Designing a minibinder against a DUF1549 domain

A proline in a glycine-rich loop marked one edge of the binding site on this target, a DUF1549 domain-containing protein from Bythopirellula. Beside the loop lay helices bearing a mix of hydrophobic and charged side chains. All structures and outcomes here were computed, not measured by experiment.

Target sequence: MVALLCFCILPTNGQQSIGPDTQQGRQLSLKQQLTLGLKAVTPSDKEFIDLVVLRVEQGKLPRSLVDSTFLWARQRADAKSYSRSLRPMVYFKPGLIARTKKLHIEL

Starting binder: DEDEIEEEIEEKLKKKRKSLLFEAKAGDKTNYLYIQAKRKGKKFKAEVWFLDSNGSAYFAELKDFKELVKEVKKIFKYLSPDPDSYTIFVEE

Here is the predicted structure of the unmutated complex.
């Protein structure tokens, strides 16, 4: 628990951020990450993302499990040059549900 | 070890491979650097995701392979300075 460094919402000296700080990209919240990266377009997609974000904020769902499932879903959706690419949400939601059930984590 | 990273990116992504994932673990923390590249004719597009265990995500879109290599080299420094383990996954 090292919230001390992030306690004061860093006074935006901006150059010494915890993560990458380059001109080519941007920082995203978990909600933004999941919305953009899973190509969430339907109300159902967005409702599931909101649930996931809430459970991570409550400490009930490990962020690492969400991140690993997110990357897996993106790789799965982008499989093979010929095959139809599906939206990553098609894999993310069932994948996360299955993984949380195996770990006895309630969504 | 940045020269090795450049070689990995060029070797793994030049040959029409679709993605490259670096996973670094240190204690109970895991950070990811994920690169997805697409080539359609002469058009090139890549997405770079950096996901850290502290709850932040970084996203960049690149349209040039040399810029992709530069961006990844800059981001790689945040992955872990001294990981317990370091793994590279490549999608075929």
């Amino acid at each position: 628990m090292v919230a001390l460094l992030c306690f004061c919402i860093l006074p935006t000296n901006g150059q010494q951020s915890i993560g990458p700080d380059t001109q080519q990209g941007r920082q995203l919240s978990l909600k933004q990450q999941l919305t953009l990266g899973l190509k969430a377009v339907t109300p159902s997609d967005k409702e599931f993302i909101d649930l996931v974000v809430l459970r991570v904020e409550q400490g009930k769902l490990p962020r690492s499990l969400v991140d690993s499932t997110f990357l897996w879903a993106r790789q799965r959706a982008d499989a093979k040059s010929y095959s139809r690419s599906l939206r990553p949400m098609v894999y993310f939601k069932p994948g996360l549900i299955a993984r949380t059930k195996k770990l006895h984590i309630e969504l | 070890d940045e020269d090795e990273i450049e070689e990995e990116i060029e070797e793994k992504l030049k040959k029409k491979r679709k993605s490259l994932l670096f996973e670094a673990k240190a204690g109970d923390k895991t950070n990811y650097l994920y690169i997805q590249a697409k080539r359609k004719g002469k058009k090139f597009k890549a997405e770079v995701w950096f996901l850290d265990s502290n709850g932040s995500a970084y996203f960049a879109e690149l349209k040039d392979f040399k810029e992709l290599v530069k961006e990844v080299k800059k981001i790689f420094k945040y992955l872990s300075p001294d990981p317990d383990s370091y793994t590279i996954f490549v999608e075929e």

In the starting model of this 92-residue minibinder, binder A57 and F59 paired through their backbones with target L28 and R26. Binder W49 and L51 lay against the target helices, while binder Y58, I75 and Y78 gathered around the proline, target P20. Each trial was compared with the parent sequence, the best one found up to then.

Trial 1. L21F with L51M was strongly disfavored by the calculation. Binder F21 leaned on target L71, which the leucine had only grazed, and M51 kept the old neighbors, target Q33, D67, F70 and L71. Binder Q36 no longer rested against target D78, but these small changes hardly explained the result.

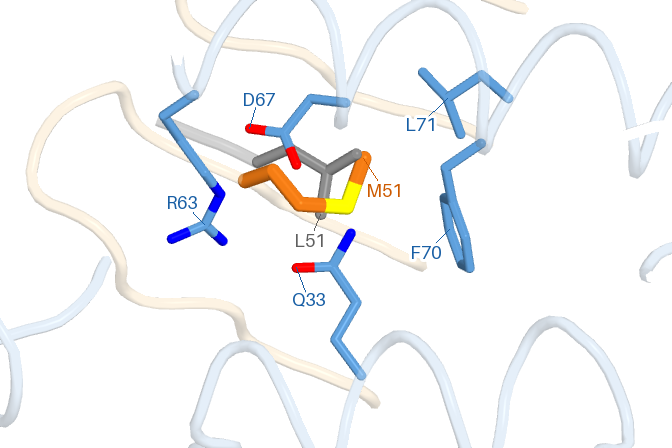
L51M near target Q33, D67, F70 and L71, with the old side chain gray, the new one orange and target residues blue. Here and below, any dashes link polar atoms that lie close in one sampled model; the text goes by what most predictions agree on, which may be fewer bonds.

Trial 2. S19G and G55M together were expected to hurt badly, and the binder could not be placed reliably. Binder S19 had only brushed target Q75, whereas the G55 backbone had hydrogen-bonded to target R63. That spot may have had no room for a side chain, though glycine at 19 could also have loosened its strand.

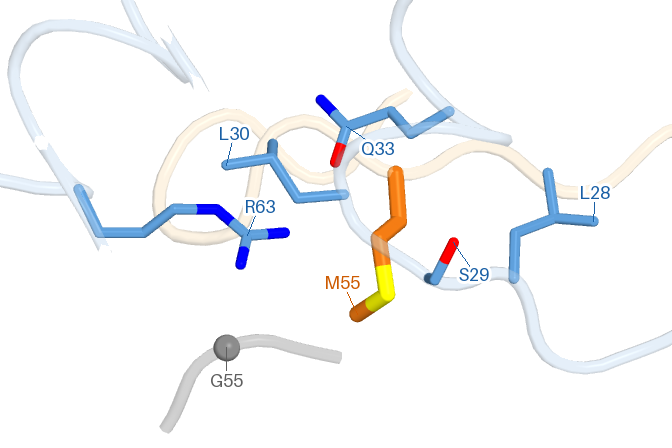
G55M, laid onto the parent's pose, near target L28, Q33 and R63.

Trial 3. The calculation strongly disfavored Y34Q with F59D and gave no trustworthy complex. Binder Y34 had covered target L71 and Q75, and F59 had lain against target L28 and L36. Swapping both rings for polar groups probably left those leucines without suitable partners.

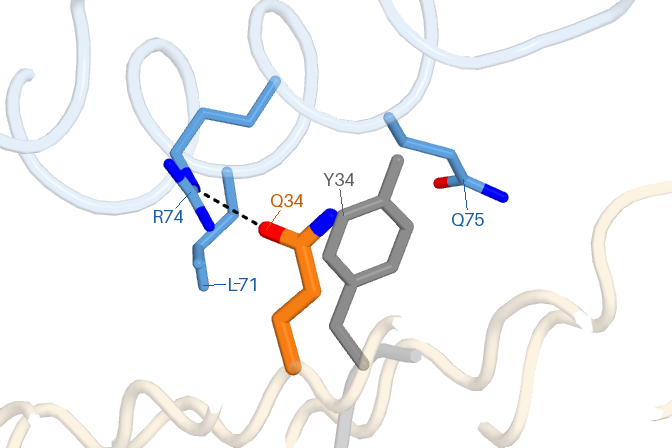
Y34Q near target L71, R74 and Q75.

Trial 4. L51Y plus Y58H was also expected to hurt greatly, leaving the binding mode uncertain. Tyrosine may have been too bulky for binder L51's place beside target F70 and L71. Histidine offered a smaller, more polar ring where binder Y58 had spanned target P20 and G25 to Q27.

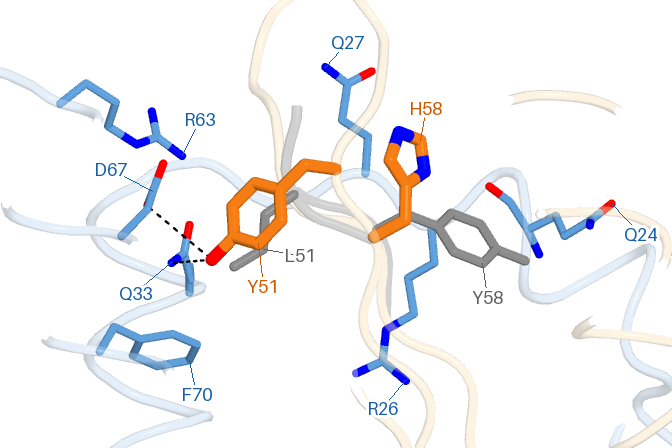
L51Y and Y58H near target R26, Q27, Q33, D67 and F70.

Trial 5. Pairing L21R with G55A was heavily disfavored, and no dependable model emerged. Arginine brought a charge to where binder L21 had skimmed target L71 and Q75. Alanine replaced the glycine bonded to target R63, perhaps straining the backbone, although neither mutation was tested alone.

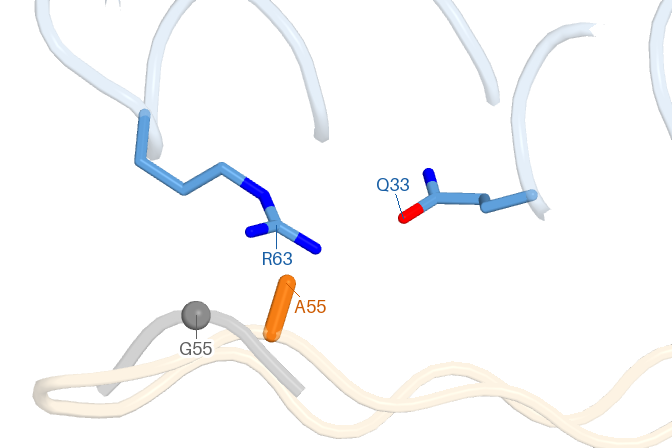
G55A, laid onto the parent's pose, near target Q33 and R63.

Trial 6. W49Y with F59D was expected to do substantial harm, and docking became uncertain. Binder W49 had reached target L28, Q33, L36, G37, F70 and R74, with F59 sharing the leucines. A smaller ring and a carboxylate seemed poor cover for this largely hydrophobic patch.

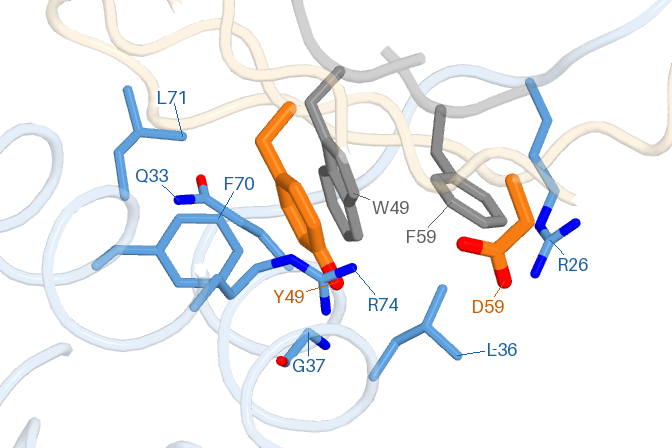
W49Y and F59D, laid onto the parent's pose, near target R26, L36, F70 and R74.

Trial 7. Y32L and A60T were strongly disfavored as a pair. Binder L32 kept the tyrosine's contact with target L71 but not D67. Binder T60 reached beyond target Q24 to G25, while Y58 lost its hold on G25 and its hydrogen bond to target T22, suggesting that threonine crowded the loop.

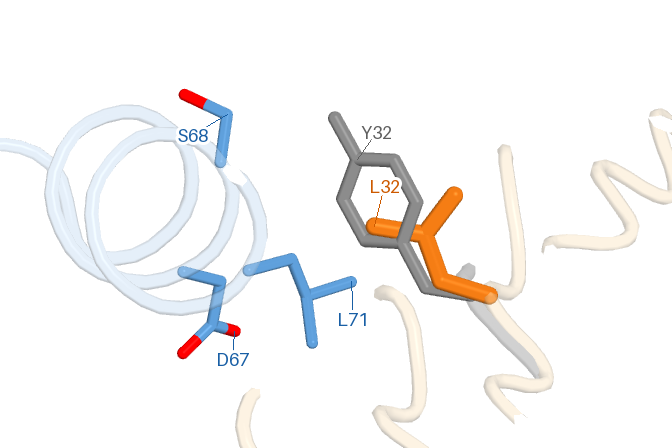
Y32L near target D67, S68 and L71.

Trial 8. Y58E with E67W was expected to hurt considerably. Of the loop residues that binder Y58 had covered, glutamate touched only target Q27. Binder W67 found no lasting partner, where E67 had grazed target Q24. The binder shifted, with its E71 leaving target T22 and Q24 for S17, plausibly because the ring at 58 was gone.

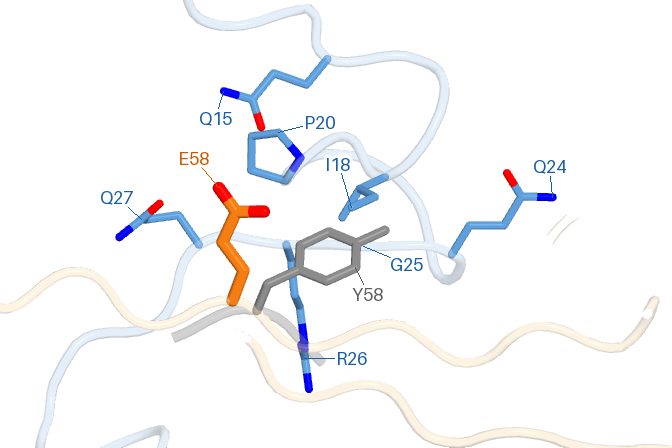
Y58E near target P20, G25, R26 and Q27.

Trial 9. The calculation disfavored K18Y with S19E. Binder Y18 lost the lysine's hydrogen bond to the backbone of target D78. Binder E19 gained one to target Q75 but put a negative charge near D78, and binder Q36 let go of target R74. The new bond apparently did not cover these costs.

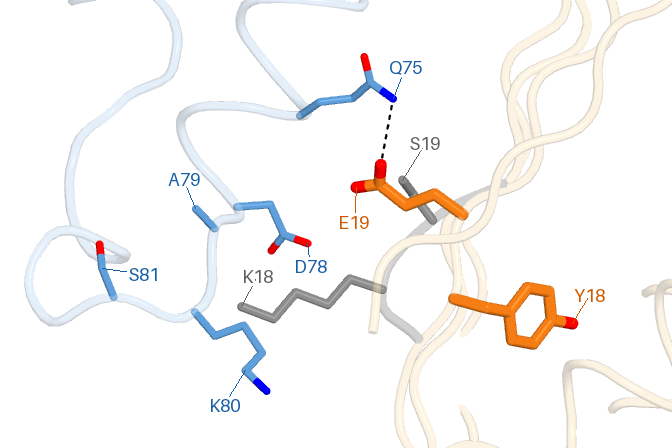
K18Y and S19E near target Q75, D78 and S81.

Trial 10. Y32K with A57T was expected to make little difference, so the parent sequence stayed. Binder T57 kept the backbone pairing with target L28, added side-chain contact there and hydrogen-bonded to target Q33 and R63. Binder K32 touched target L71 but not D67, and as the binder shifted, its F50 left target P20 and its L51 left target F70. Gains and losses may have canceled.

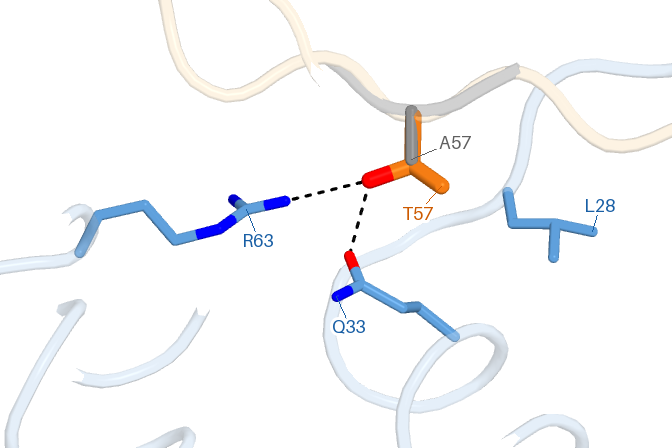
A57T, with the old binder laid onto the new pose, near target L28, Q33 and R63.

Trial 11. Y58W plus F59E was sharply disfavored. Binder W58 still covered target P20, without the tyrosine's hydrogen bonds. Binder E59 kept its backbone pairing and formed a salt bridge with target R26, but left target L28 and L36, and binder W49 lost L36 too. An exposed ion pair was probably a poor trade for buried hydrophobic surface.

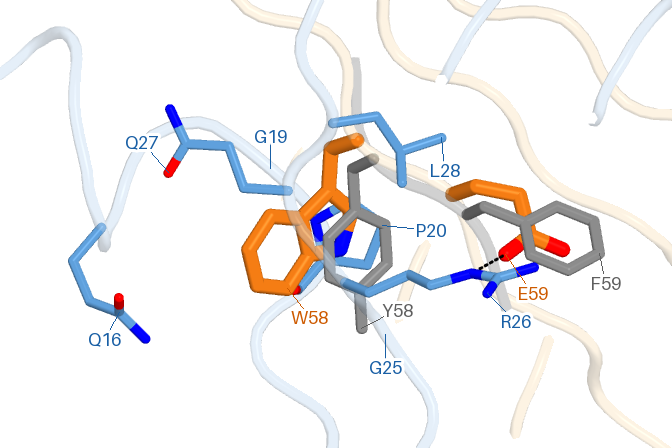
Y58W and F59E near target P20, G25, R26 and L28.

Trial 12. Y58D with Y78I was expected to hurt severely, and the model gave no reliable placement. Both binder tyrosines had rested against target P20, with Y78 also touching target G19. Proline stacks well on aromatic rings, which neither replacement could supply.

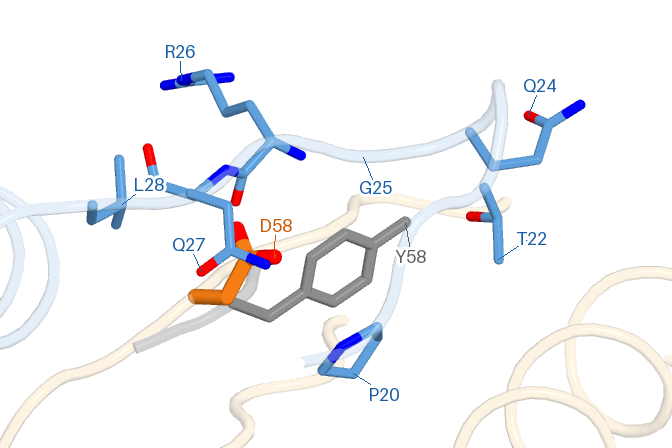
Y58D, laid onto the parent's pose, near target P20, T22, G25 and R26.

Trial 13. W49F and F59V were strongly disfavored, again without a credible complex. Both binder positions stayed hydrophobic but shrank, suggesting that the patch around target L28, L36 and F70 needed bulk as well as grease.

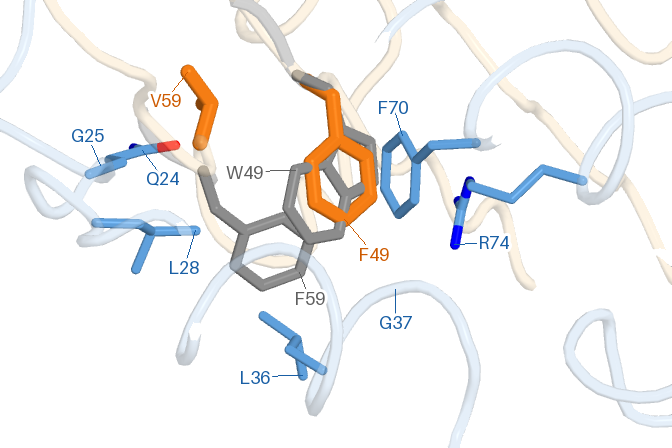
W49F and F59V near target L28, L36, G37 and F70.

Trial 14. A57T with Y58F was favored by the calculation, and both were carried into a new parent sequence. Binder T57 again added contact with target L28 and hydrogen bonds to target Q33 and R63. Binder F58 lay against target P20, T22, G25 and R26 without the tyrosine's hydrogen bonds, so the hydroxyl appeared dispensable. Neither mutation could be credited alone.

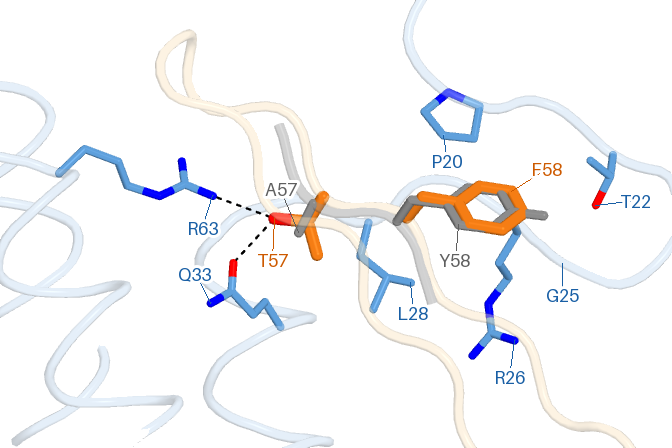
A57T and Y58F near target P20, T22, L28, Q33 and R63.

Trial 15. Q36E with E91H was expected to help, and both joined the parent sequence. Binder Q36 had hydrogen-bonded to target R74 and D78; E36 made a salt bridge with R74, despite sitting near the like charge of D78. Binder H91 drew back from target Q75, which binder L21 now contacted. The salt bridge and the removal of an acid at 91 may both have contributed.

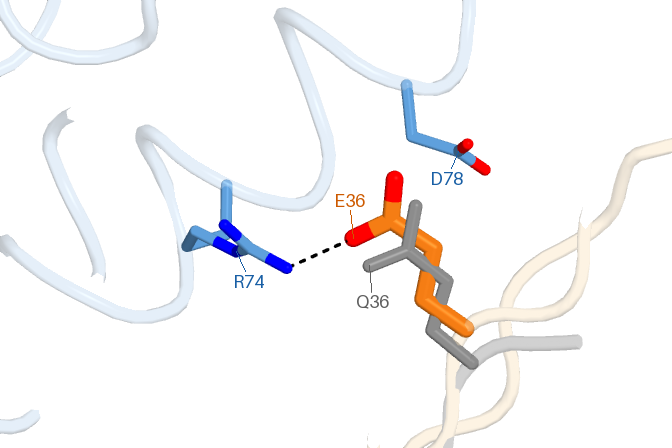
Q36E near target R74 and D78.

Trial 16. The calculation strongly disfavored S19T with Y32K. Binder S19 had hydrogen-bonded to target D78 in this parent, but threonine only brushed it. Binder K32 kept the contact with target L71, while binder E36 loosened from target D78 and F50 from target P20. Since Y32K had appeared in a neutral pair in trial 10, suspicion fell on S19T, without proof.

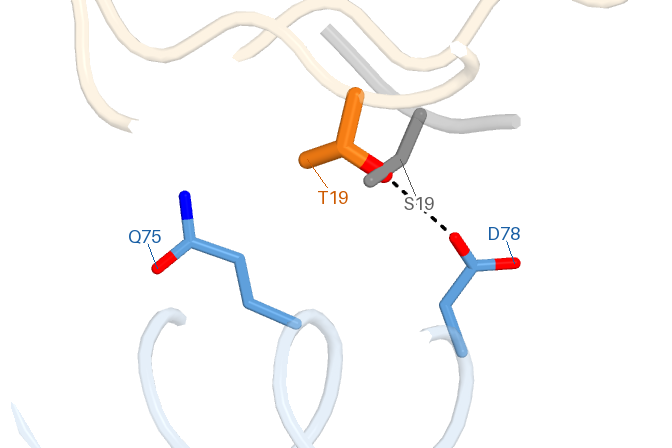
S19T near target Q75 and D78.

Trial 17. F22L with I75Y was expected to hurt. Binder position 22 made no lasting target contact either way, and Y75 met target P20 as isoleucine had. Binder F58 lost target T22 and G25, and L51 lost target F70, so the larger ring may have disturbed the fit.

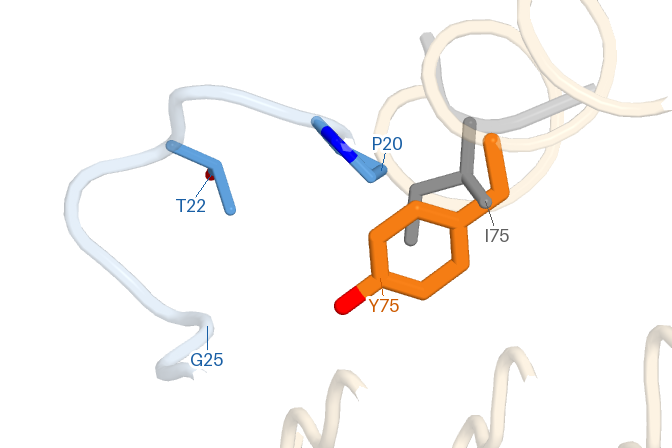
I75Y near target P20, T22 and G25.

The best design came from trial 15 and carried Q36E, A57T, Y58F and E91H. It had a confidently modelled interface and was greatly favored over the start.

Final binder: DEDEIEEEIEEKLKKKRKSLLFEAKAGDKTNYLYIEAKRKGKKFKAEVWFLDSNGSTFFAELKDFKELVKEVKKIFKYLSPDPDSYTIFVHE

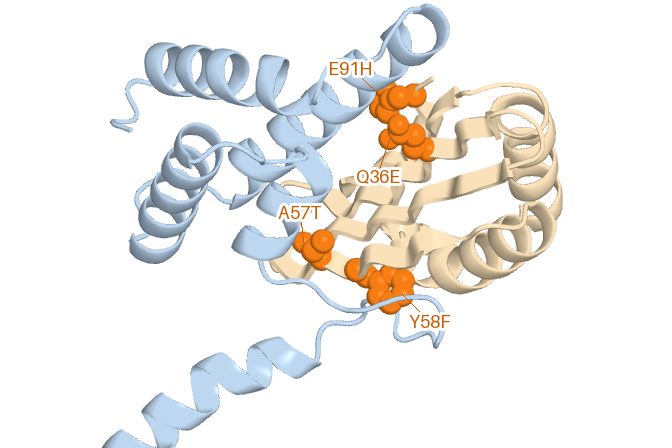
The final complex, with the target pale blue, the binder pale orange and side chains that differ from the start as orange spheres.

Because mutations came in pairs, the lessons for single positions remained inferences. The predictions favored a binder strand paired with target R26 and L28, and large hydrophobic side chains over the adjoining helices: binder W49 and F59 against target L28 and L36, with L51, Y32 and Y34 around target L71. At target P20 they favored phenylalanine or tyrosine at binder 58, flanked by I75 and Y78.

Around that core, the calculation favored threonine at binder 57 for target Q33 and R63, glycine at 55, acids at 36 and 47 for target R74, and serine at 19 for target D78. The changes to avoid, by these predictions, were shrinking binder 49 or 59, placing an acid at 58 or 59, and adding bulk at 55, 60 or 75.